Substitutions in a minibinder against a Rhizoctonia solani NAD(P)-binding domain-containing protein

The target was the NAD(P)-binding domain-containing protein from Rhizoctonia solani AG-1, or possibly one domain of it.

Target sequence: MSATKCFIIGATGYLGGTILSELKRSYPDDTFTALARKDEDIQALEKIGVKGIKGTFLDTEKIEHESREADVVINATDADDMGLAKAIIKGLKSKKGRGILIQTRPVFSFFALYALD

Starting binder sequence: SLIEEMIKRYYPAGKLAEKMVEDAKRAGESEESVQALSDKLIAIMTGLNLKIIKAIFDDLKNQ

Predicted complex (target, then binder):
């Protein structure tokens, strides 16, 4: 059976962490990769079976690469950053077929602009 | 699609939440009261985000 590959940005925030925790619980056979700045966050993620990518929102080459490898990218940050959005979309578009971007944010206007392939 | 219908259904909840917090600020409620309201609304909106995200994951499995 084919596992869904999910890349999440903002996993250490309230919204991102809550989403990641619940998705891990609901879809234990799927693969989860998360961007985090700090080594302690990488270690915590790997303890729960989530692959940690060390970096910031400015590491656009890493973000593009991970987005290319993913079926679904979840941006759970409050950053309205053009460089971040461009890197995700470029990675997803270089993937053959389809990729899905789910854009959520931690403030009240946070219901996402849903992007589709 | 089902996912588009869920987004349309839940999008007004986010707009209502924004209005509720802005109305509380406008009414002169304390920063503590506004933050407490904000925290409750964030929890609700997180749950709605999760419903949509799970629907997307389920849809991927049913292709």
């Amino acid at each position: 059976m084919s596992a869904t590959k999910c890349f999440i940005i903002g996993a250490t925030g309230y919204l991102g962490g809550t989403i990641l925790s619940e998705l891990k619980r609901s879809y234990p056979d799927d693969t989860f990769t998360a961007l985090a700045r700090k080594d302690e966050d990488i270690q915590a993620l790997e303890k729960i079976g989530v692959k940690g990518i060390k970096g910031t929102f400015l590491d656009t080459e890493k973000i593009e690469h991970e987005s290319r490898e993913a079926d679904v990218v979840i941006n759970a940050t409050d950053a309205d950053d053009m460089g971040l959005a461009k890197a995700i979309i470029k990675g997803l578009k270089s993937k053959k077929g389809r990729g899905i971007l789910i854009q959520t944010r931690p403030v009240f206007s946070f219901f996402a602009l849903y992007a589709l392939d | 699609s089902l996912i588009e219908e869920m987004i349309k259904r839940y999008y007004p909840a986010g707009k209502l939440a924004e209005k509720m917090v802005e109305d509380a600020k406008r009414a002169g409620e304390s920063e503590e009261s506004v933050q407490a309201l904000s925290d409750k609304l964030i929890a609700i909106m997180t749950g709605l985000n999760l419903k949509i995200i799970k629907a997307i994951f389920d849809d991927l499995k049913n292709q």

All structures and binding outcomes below were predicted by computation, and none came from an assay.

Step 1. The starting binder received p.Ala43Pro/p.Phe57Asn in helix 2. Ala43 had grazed target Tyr14, while Phe57 had nestled among target Thr4, Cys6, Leu23, Tyr27 and Phe32. Introducing the pair gave far looser predicted binding. No reliable complex emerged. Proline may have distorted the helix, and polar asparagine probably suited the largely hydrophobic pocket poorly.

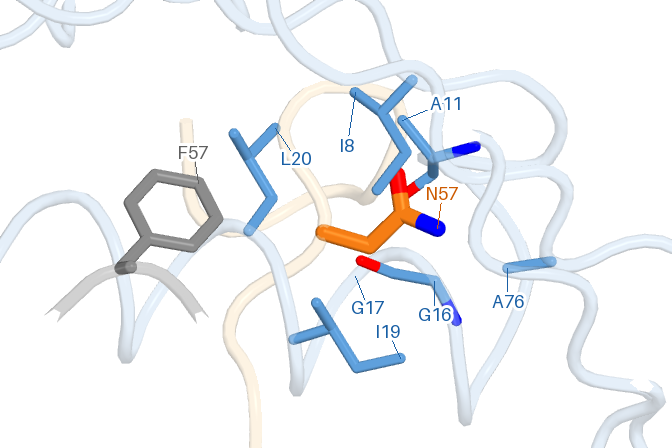
The p.Phe57Asn variant overlaid on the parent's pose, with the old side chain gray, the new one orange and target residues, including Ile8, Ile19 and Leu20, blue. Only one of the repeated predictions is pictured each time, with dashes for its possible hydrogen bonds; the text follows the consensus of the predictions, so the two can differ.

Step 2. The substitutions p.Glu18Arg/p.Leu60Ala altered a helix 1 residue lying against target Phe108 and a helix 2 residue against target Ile100. With them, the binder likely ranked far below the parent. Its placement was uncertain; either the charge reversal or the lost hydrophobic bulk could have been responsible.

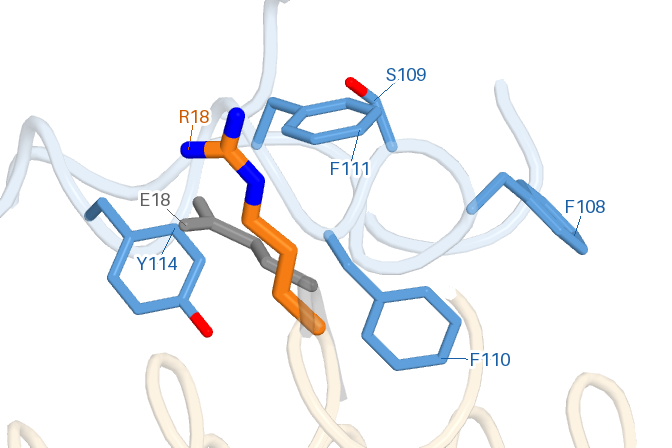
Binder p.Glu18Arg with target Phe108, Ser109, Phe110 and Phe111.

Step 3. In helix 2, p.Ile56Met/p.Asp58Pro replaced an isoleucine touching target Ile100 and Ile102 and an aspartate hydrogen-bonded to target Tyr27. This binder was predicted to engage the target far less tightly than the parent. No dependable binding mode was found. Proline, lacking the amide hydrogen that helices rely on, was a plausible cause.

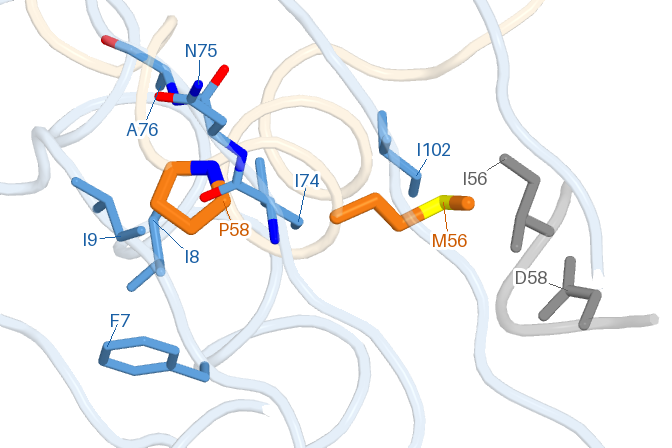
The p.Ile56Met/p.Asp58Pro variant overlaid on the parent's pose, with target Phe7, Ile74 and Ile102.

Step 4. Before p.Ala17Ile/p.Asp58Tyr, binder Ala17 in helix 1 rested on target Phe108, and binder Asp58 bonded to target Tyr27. The changes led to much looser modelled binding. The binder could not be placed with confidence, perhaps owing to crowding at position 17 or loss of the aspartate's hydrogen bond.

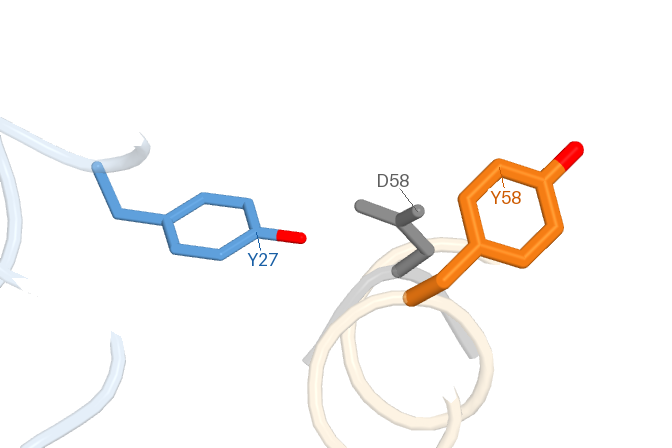
Binder p.Asp58Tyr with target Tyr27.

Step 5. The pair p.Ser38Val/p.Ile56Trp changed helix 2, where Ser38 skimmed target Phe108 and Ile56 met target Ile100 and Ile102. The variant was expected to rank below the parent. Its contacts were unresolved, although tryptophan may have been too bulky for the space beside the target isoleucines.

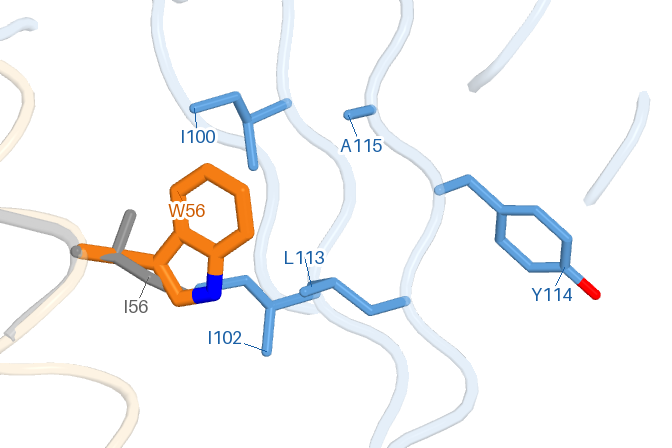
Binder p.Ile56Trp with target Ile100, Ile102 and Leu113.

Step 6. Also in helix 2, p.Leu41His/p.Ile56Tyr exchanged aliphatic residues that touched target Phe108 and the target Ile100 and Ile102 patch, respectively. In the prediction, this binder held the target less tightly than the parent. It adopted no convincing orientation. Polarity at position 41 or a large ring at 56 could have disturbed the packing.

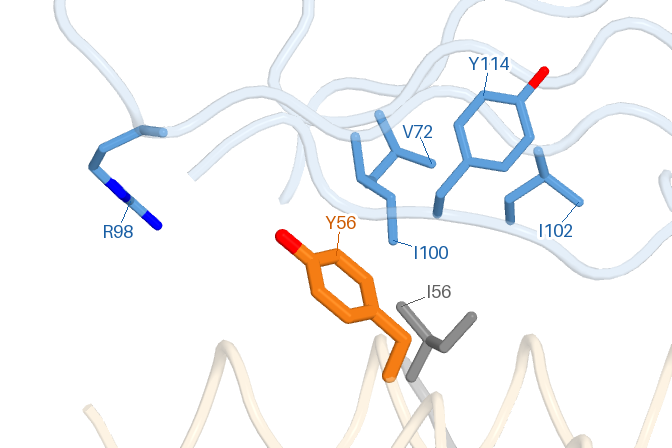
Binder p.Ile56Tyr with target Val72, Arg98, Ile100 and Ile102.

Step 7. The substitutions p.Asn49Val/p.Ile56Val affected helix 2, where Asn49 adjoined target Thr104, Phe110 and Phe111, and Ile56 adjoined target Ile100 and Ile102. Introducing them gave tighter predicted binding, and the variant became the parent. Val49 lay on target Phe111, and Val56 additionally reached target Leu113. Binder Tyr10 and Tyr11 gained hydrogen bonds to the target backbone at Phe108 and Phe111, respectively. Compact nonpolar residues may have let helix 1 settle closer, though neither valine was tested alone.

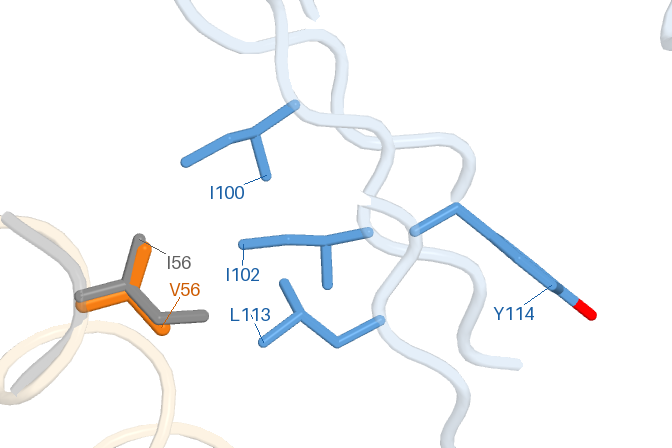
Binder p.Ile56Val with target Ile100, Ile102, Leu113 and Tyr114.

Step 8. Next, p.Ile42Met/p.Leu50Thr replaced helix 2 residues Ile42, against target Tyr14 and Phe108, and Leu50, against target Ile19 and Glu22. With both, the binder likely ranked above the parent, and they were carried forward. Met42 spanned target Pro106, Val107 and Phe108, while Thr50 retained target Glu22. Binder Tyr10 and Tyr11 now touched target Phe110, with Tyr10 bonding to its backbone. Flexible methionine may have fitted this loop better, or the smaller threonine may have eased the approach.

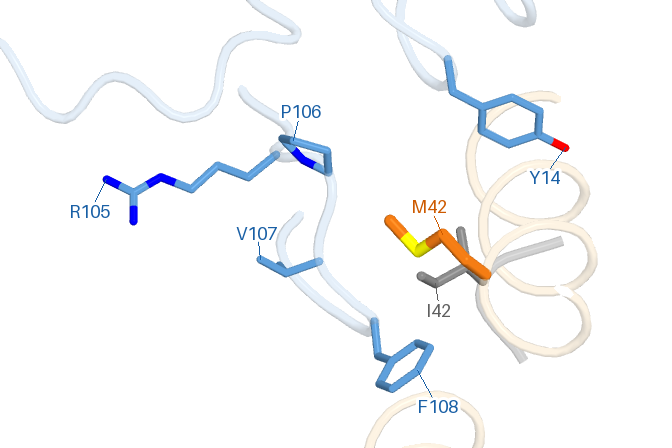
Binder p.Ile42Met with target Tyr14, Pro106, Val107 and Phe108.

Step 9. The single substitution p.Pro12Ala changed a helix 1 residue with no persistent target contact. The resulting binder was predicted to engage more tightly than the parent, which it replaced. Ala12 also stayed off the target, and binder Val49 and Ile53 lost contacts with target Thr104 and Phe111, respectively. Contacts thus did not explain the gain; alanine may have stabilized the helix beside binder Tyr10 and Tyr11.

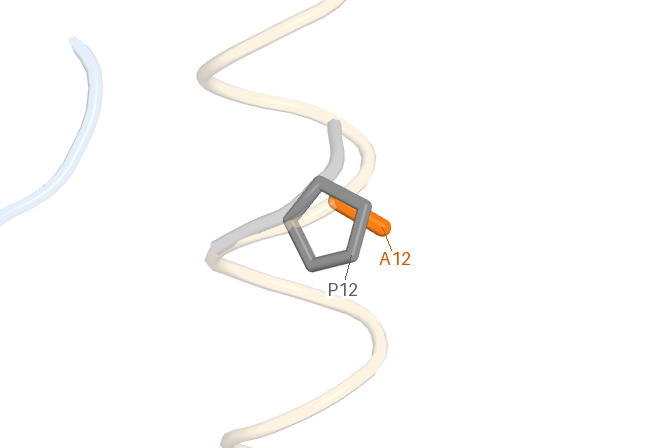
Binder p.Pro12Ala, with no target residue near enough to draw.

Step 10. In p.Ala17Ile/p.Phe57Ile, isoleucines replaced the alanine on target Phe108 and the ring amid target Thr4, Cys6, Leu23, Tyr27 and Phe32. Computed binding became looser. Ile57 kept only target Leu23 and Tyr27. Ile17 still met target Phe108, but binder Leu41 no longer did. Crowding there, or a poorer fit of β-branched Ile57, could have accounted for the decline.

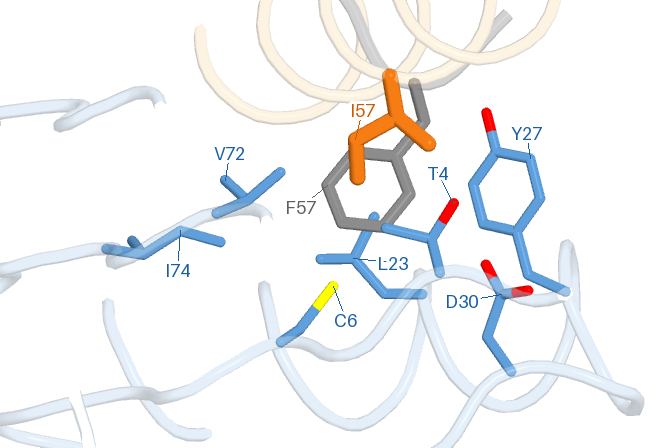
Binder p.Phe57Ile with target Thr4, Cys6, Leu23 and Tyr27.

Step 11. On its own, p.Phe57Leu removed the ring from that same target pocket. The binder likely ranked alongside the parent, which was retained. Leu57 touched target Leu23, Tyr27 and Val72, and binder Lys61 gained a hydrogen bond to the backbone of target Ser2. These contacts apparently compensated, suggesting that the pocket did not require an aromatic residue.

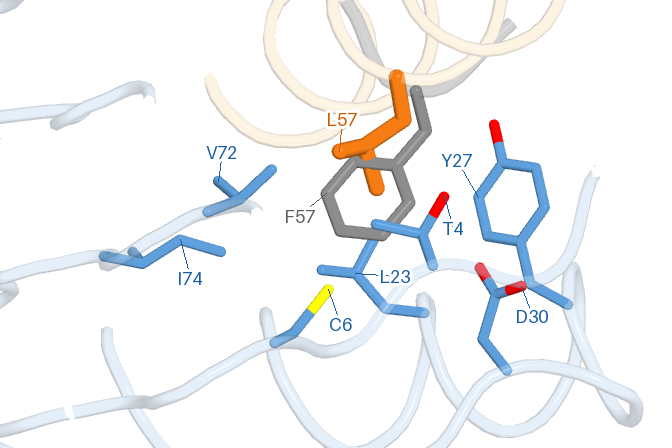
Binder p.Phe57Leu with target Leu23, Tyr27 and Val72.

Step 12. In helix 1, p.Tyr10Leu replaced a residue that lay along target Ser109, Phe110 and Phe111 and hydrogen-bonded to the Phe110 backbone. This binder was modelled as engaging less tightly than the parent. Leu10 reached only target Phe111, and binder Tyr11 lost target Phe110. New contacts elsewhere seemingly could not make up for tyrosine's reach and hydroxyl group.

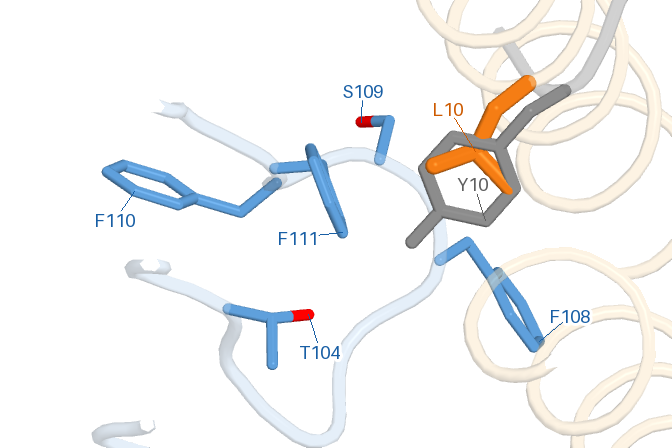
Binder p.Tyr10Leu with target Ser109, Phe110 and Phe111.

Step 13. The substitution p.Leu41Met altered a helix 2 residue resting on target Phe108. Predicted binding held steady, and the parent was kept. Met41 made the same contact, probably because it offered similar nonpolar bulk.

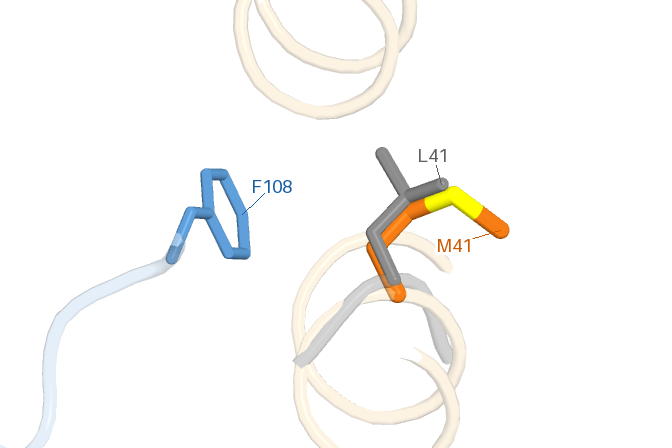
Binder p.Leu41Met with target Phe108.

Step 14. The pair p.Tyr11Gly/p.Asp58Ile involved both helices. Binder Tyr11 had covered target Ser109 and Phe110 and bonded to the Phe111 backbone; binder Asp58 had touched and hydrogen-bonded to target Tyr27. The variant likely ranked below the parent. Gly11 and Ile58 only brushed target Ser109 and Tyr27, respectively, and binder Tyr10 shifted its bond from target Phe110 to Phe108. Lost packing and hydrogen bonding at either site may have contributed.

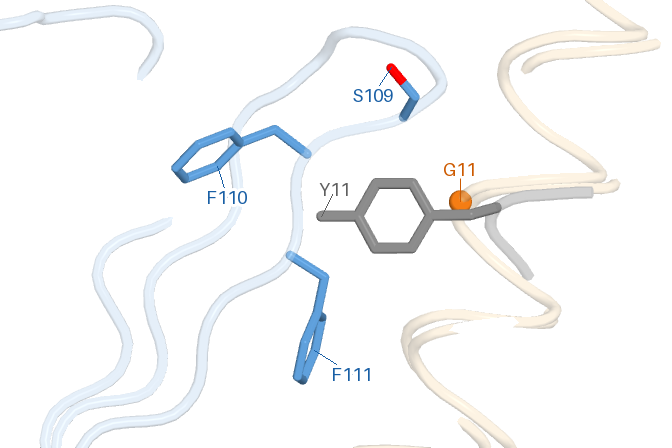
Binder p.Tyr11Gly with target Ser109, Phe110 and Phe111.

Step 15. With p.Tyr11Leu/p.Leu41Val, the same loop-bound tyrosine changed along with the leucine on target Phe108. The binder was predicted to hold less tightly than the parent. Both new residues kept their packing partners, but Leu11 made no hydrogen bond, and binder Tyr10 left target Ser109 and Phe110. Lost bonding to the target backbone was a likely cause, although the shorter Val41 could also have mattered.

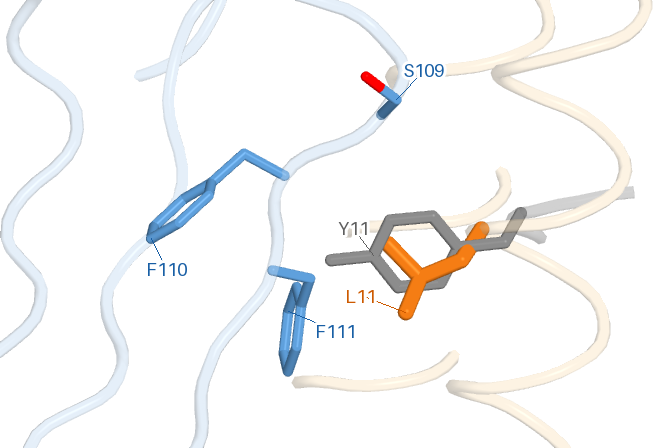
Binder p.Tyr11Leu with target Ser109, Phe110 and Phe111.

Step 16. Before p.Ile7Val/p.Lys54Tyr, Ile7 in helix 1 touched target Phe111, while Lys54 in helix 2 hydrogen-bonded to target Ser26 and Tyr27 near the like-charged target Arg25. The changes gave looser predicted binding. Val7 kept its partner, and Tyr54 removed the charge conflict while adding packing against target Glu22 and Leu23 and hydrogen bonding to Glu22. The contacts did not explain the outcome.

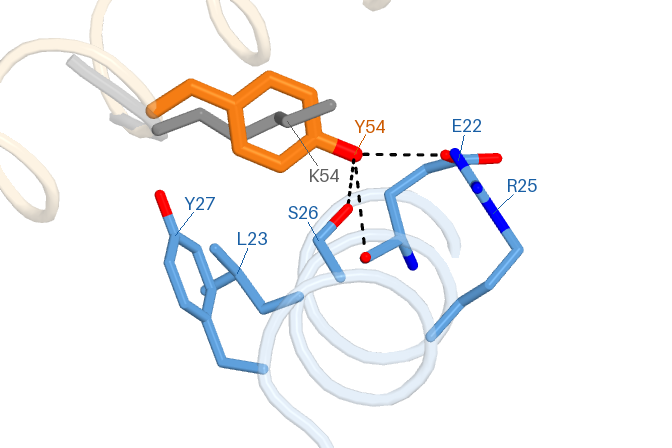
Binder p.Lys54Tyr with target Glu22, Leu23, Arg25, Ser26 and Tyr27.

Step 17. The substitutions p.Tyr10Asn/p.Ser38Phe replaced the tyrosine spanning target Ser109 to Phe111 and the serine at the edge of target Phe108. The binder likely ranked far below the parent. Asn10 bonded to the backbone of target Ser109 without packing, and binder Tyr11 lost its bond to target Phe111. Phe38 settled on target Phe108. The missing ring at position 10, or added bulk at 38, may have unsettled the loop contacts.

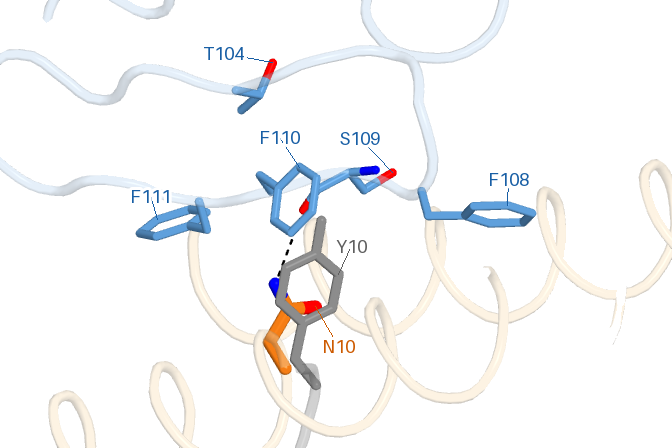
Binder p.Tyr10Asn with target Phe108, Ser109, Phe110 and Phe111.

Step 18. In p.Glu18Asp/p.Ile53Met, the original glutamate leaned on target Phe108, and the helix 2 isoleucine sat among target Ile19, Leu23 and Ile102. This binder was predicted to engage far less tightly than the parent. Asp18 scarcely reached the target, whereas Met53 added target Ile74 and Phe111. The shorter acid may have left Phe108 less covered, or methionine may have fitted poorly despite its wider reach.

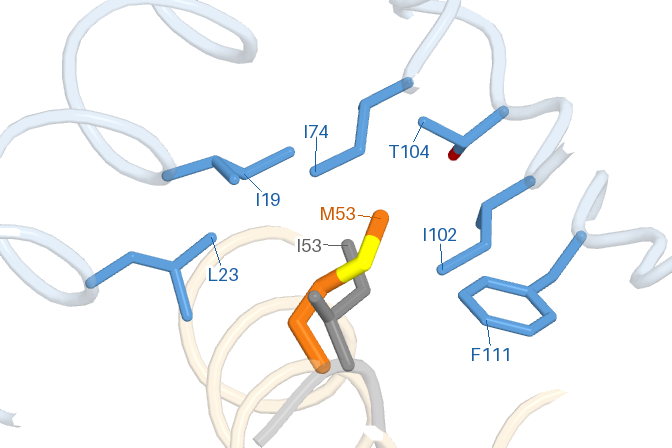
Binder p.Ile53Met with target Ile19, Leu23, Ile74, Ile102 and Phe111.

Step 19. The substitution p.Gly14Tyr added a ring where helix 1 lightly touched target Phe108 and Ser109. Predicted binding became far looser. The new tyrosine and binder Tyr11 met target Pro106, while binder Tyr10 abandoned target Ser109 and Phe110 for the Thr104 backbone. The bulk probably displaced helix 1 from the close seating that glycine allowed.

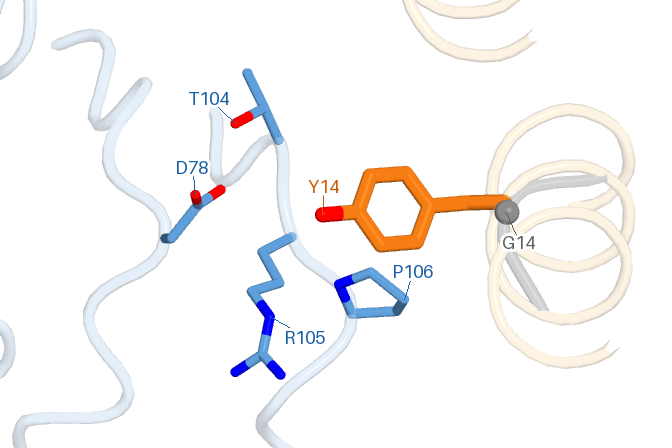
Binder p.Gly14Tyr, with the parent overlaid on the variant's pose, beside target Asp78, Thr104, Arg105 and Pro106.

The best design arose in step 9 and carried p.Pro12Ala/p.Ile42Met/p.Asn49Val/p.Leu50Thr/p.Ile56Val. It was predicted to bind far better than the starting binder, with a confidently modelled interface.

Final binder sequence: SLIEEMIKRYYAAGKLAEKMVEDAKRAGESEESVQALSDKLMAIMTGLVTKIIKAVFDDLKNQ

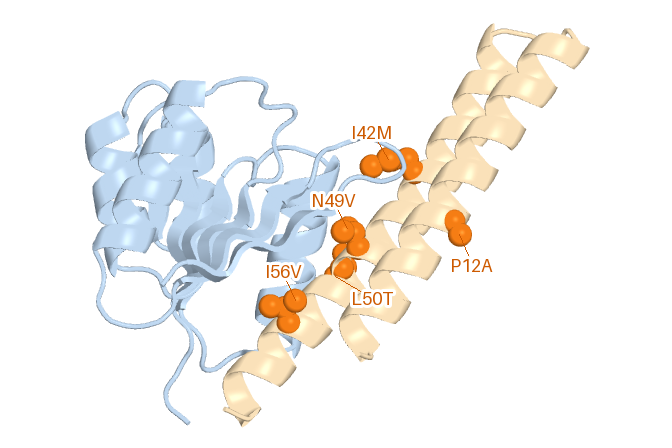
The final complex, with the target pale blue, the binder pale orange and side chains differing from the start as orange spheres.

At the target's Pro106 to Phe111 segment, the predictions favored binder tyrosines at 10 and 11, which combined ring packing with hydrogen bonds to the backbone. They also favored glycine at 14 and helix-forming alanine at 12. Binder Ala17, Glu18, Val21, Met42, Met45 and either leucine or methionine at 41 surrounded target Phe108, while binder Ile7, Val49 and Ile52 supplied aliphatic cover for target Phe111.

Along the rest of helix 2, the favored design placed hydrophobic residues against target Ile19, Leu23, Ile100 and Ile102: isoleucine at 53, compact valine at 56, phenylalanine or leucine at 57, and leucine at 60. Binder Thr46 and Thr50 lay along the target helix, and binder Lys54, Asp58 and Lys61 made polar contacts with target Ser26, Tyr27 and Asp30.

The predictions disfavored bulk at binder position 14 and loss of binder Tyr10. On evidence from paired substitutions only, they also disfavored prolines in helix 2, large aromatics at 56, a polar residue at 57, isoleucine at 17, and replacement of binder Tyr11, Glu18 or Asp58. Extra contacts alone did not ensure tighter predicted binding.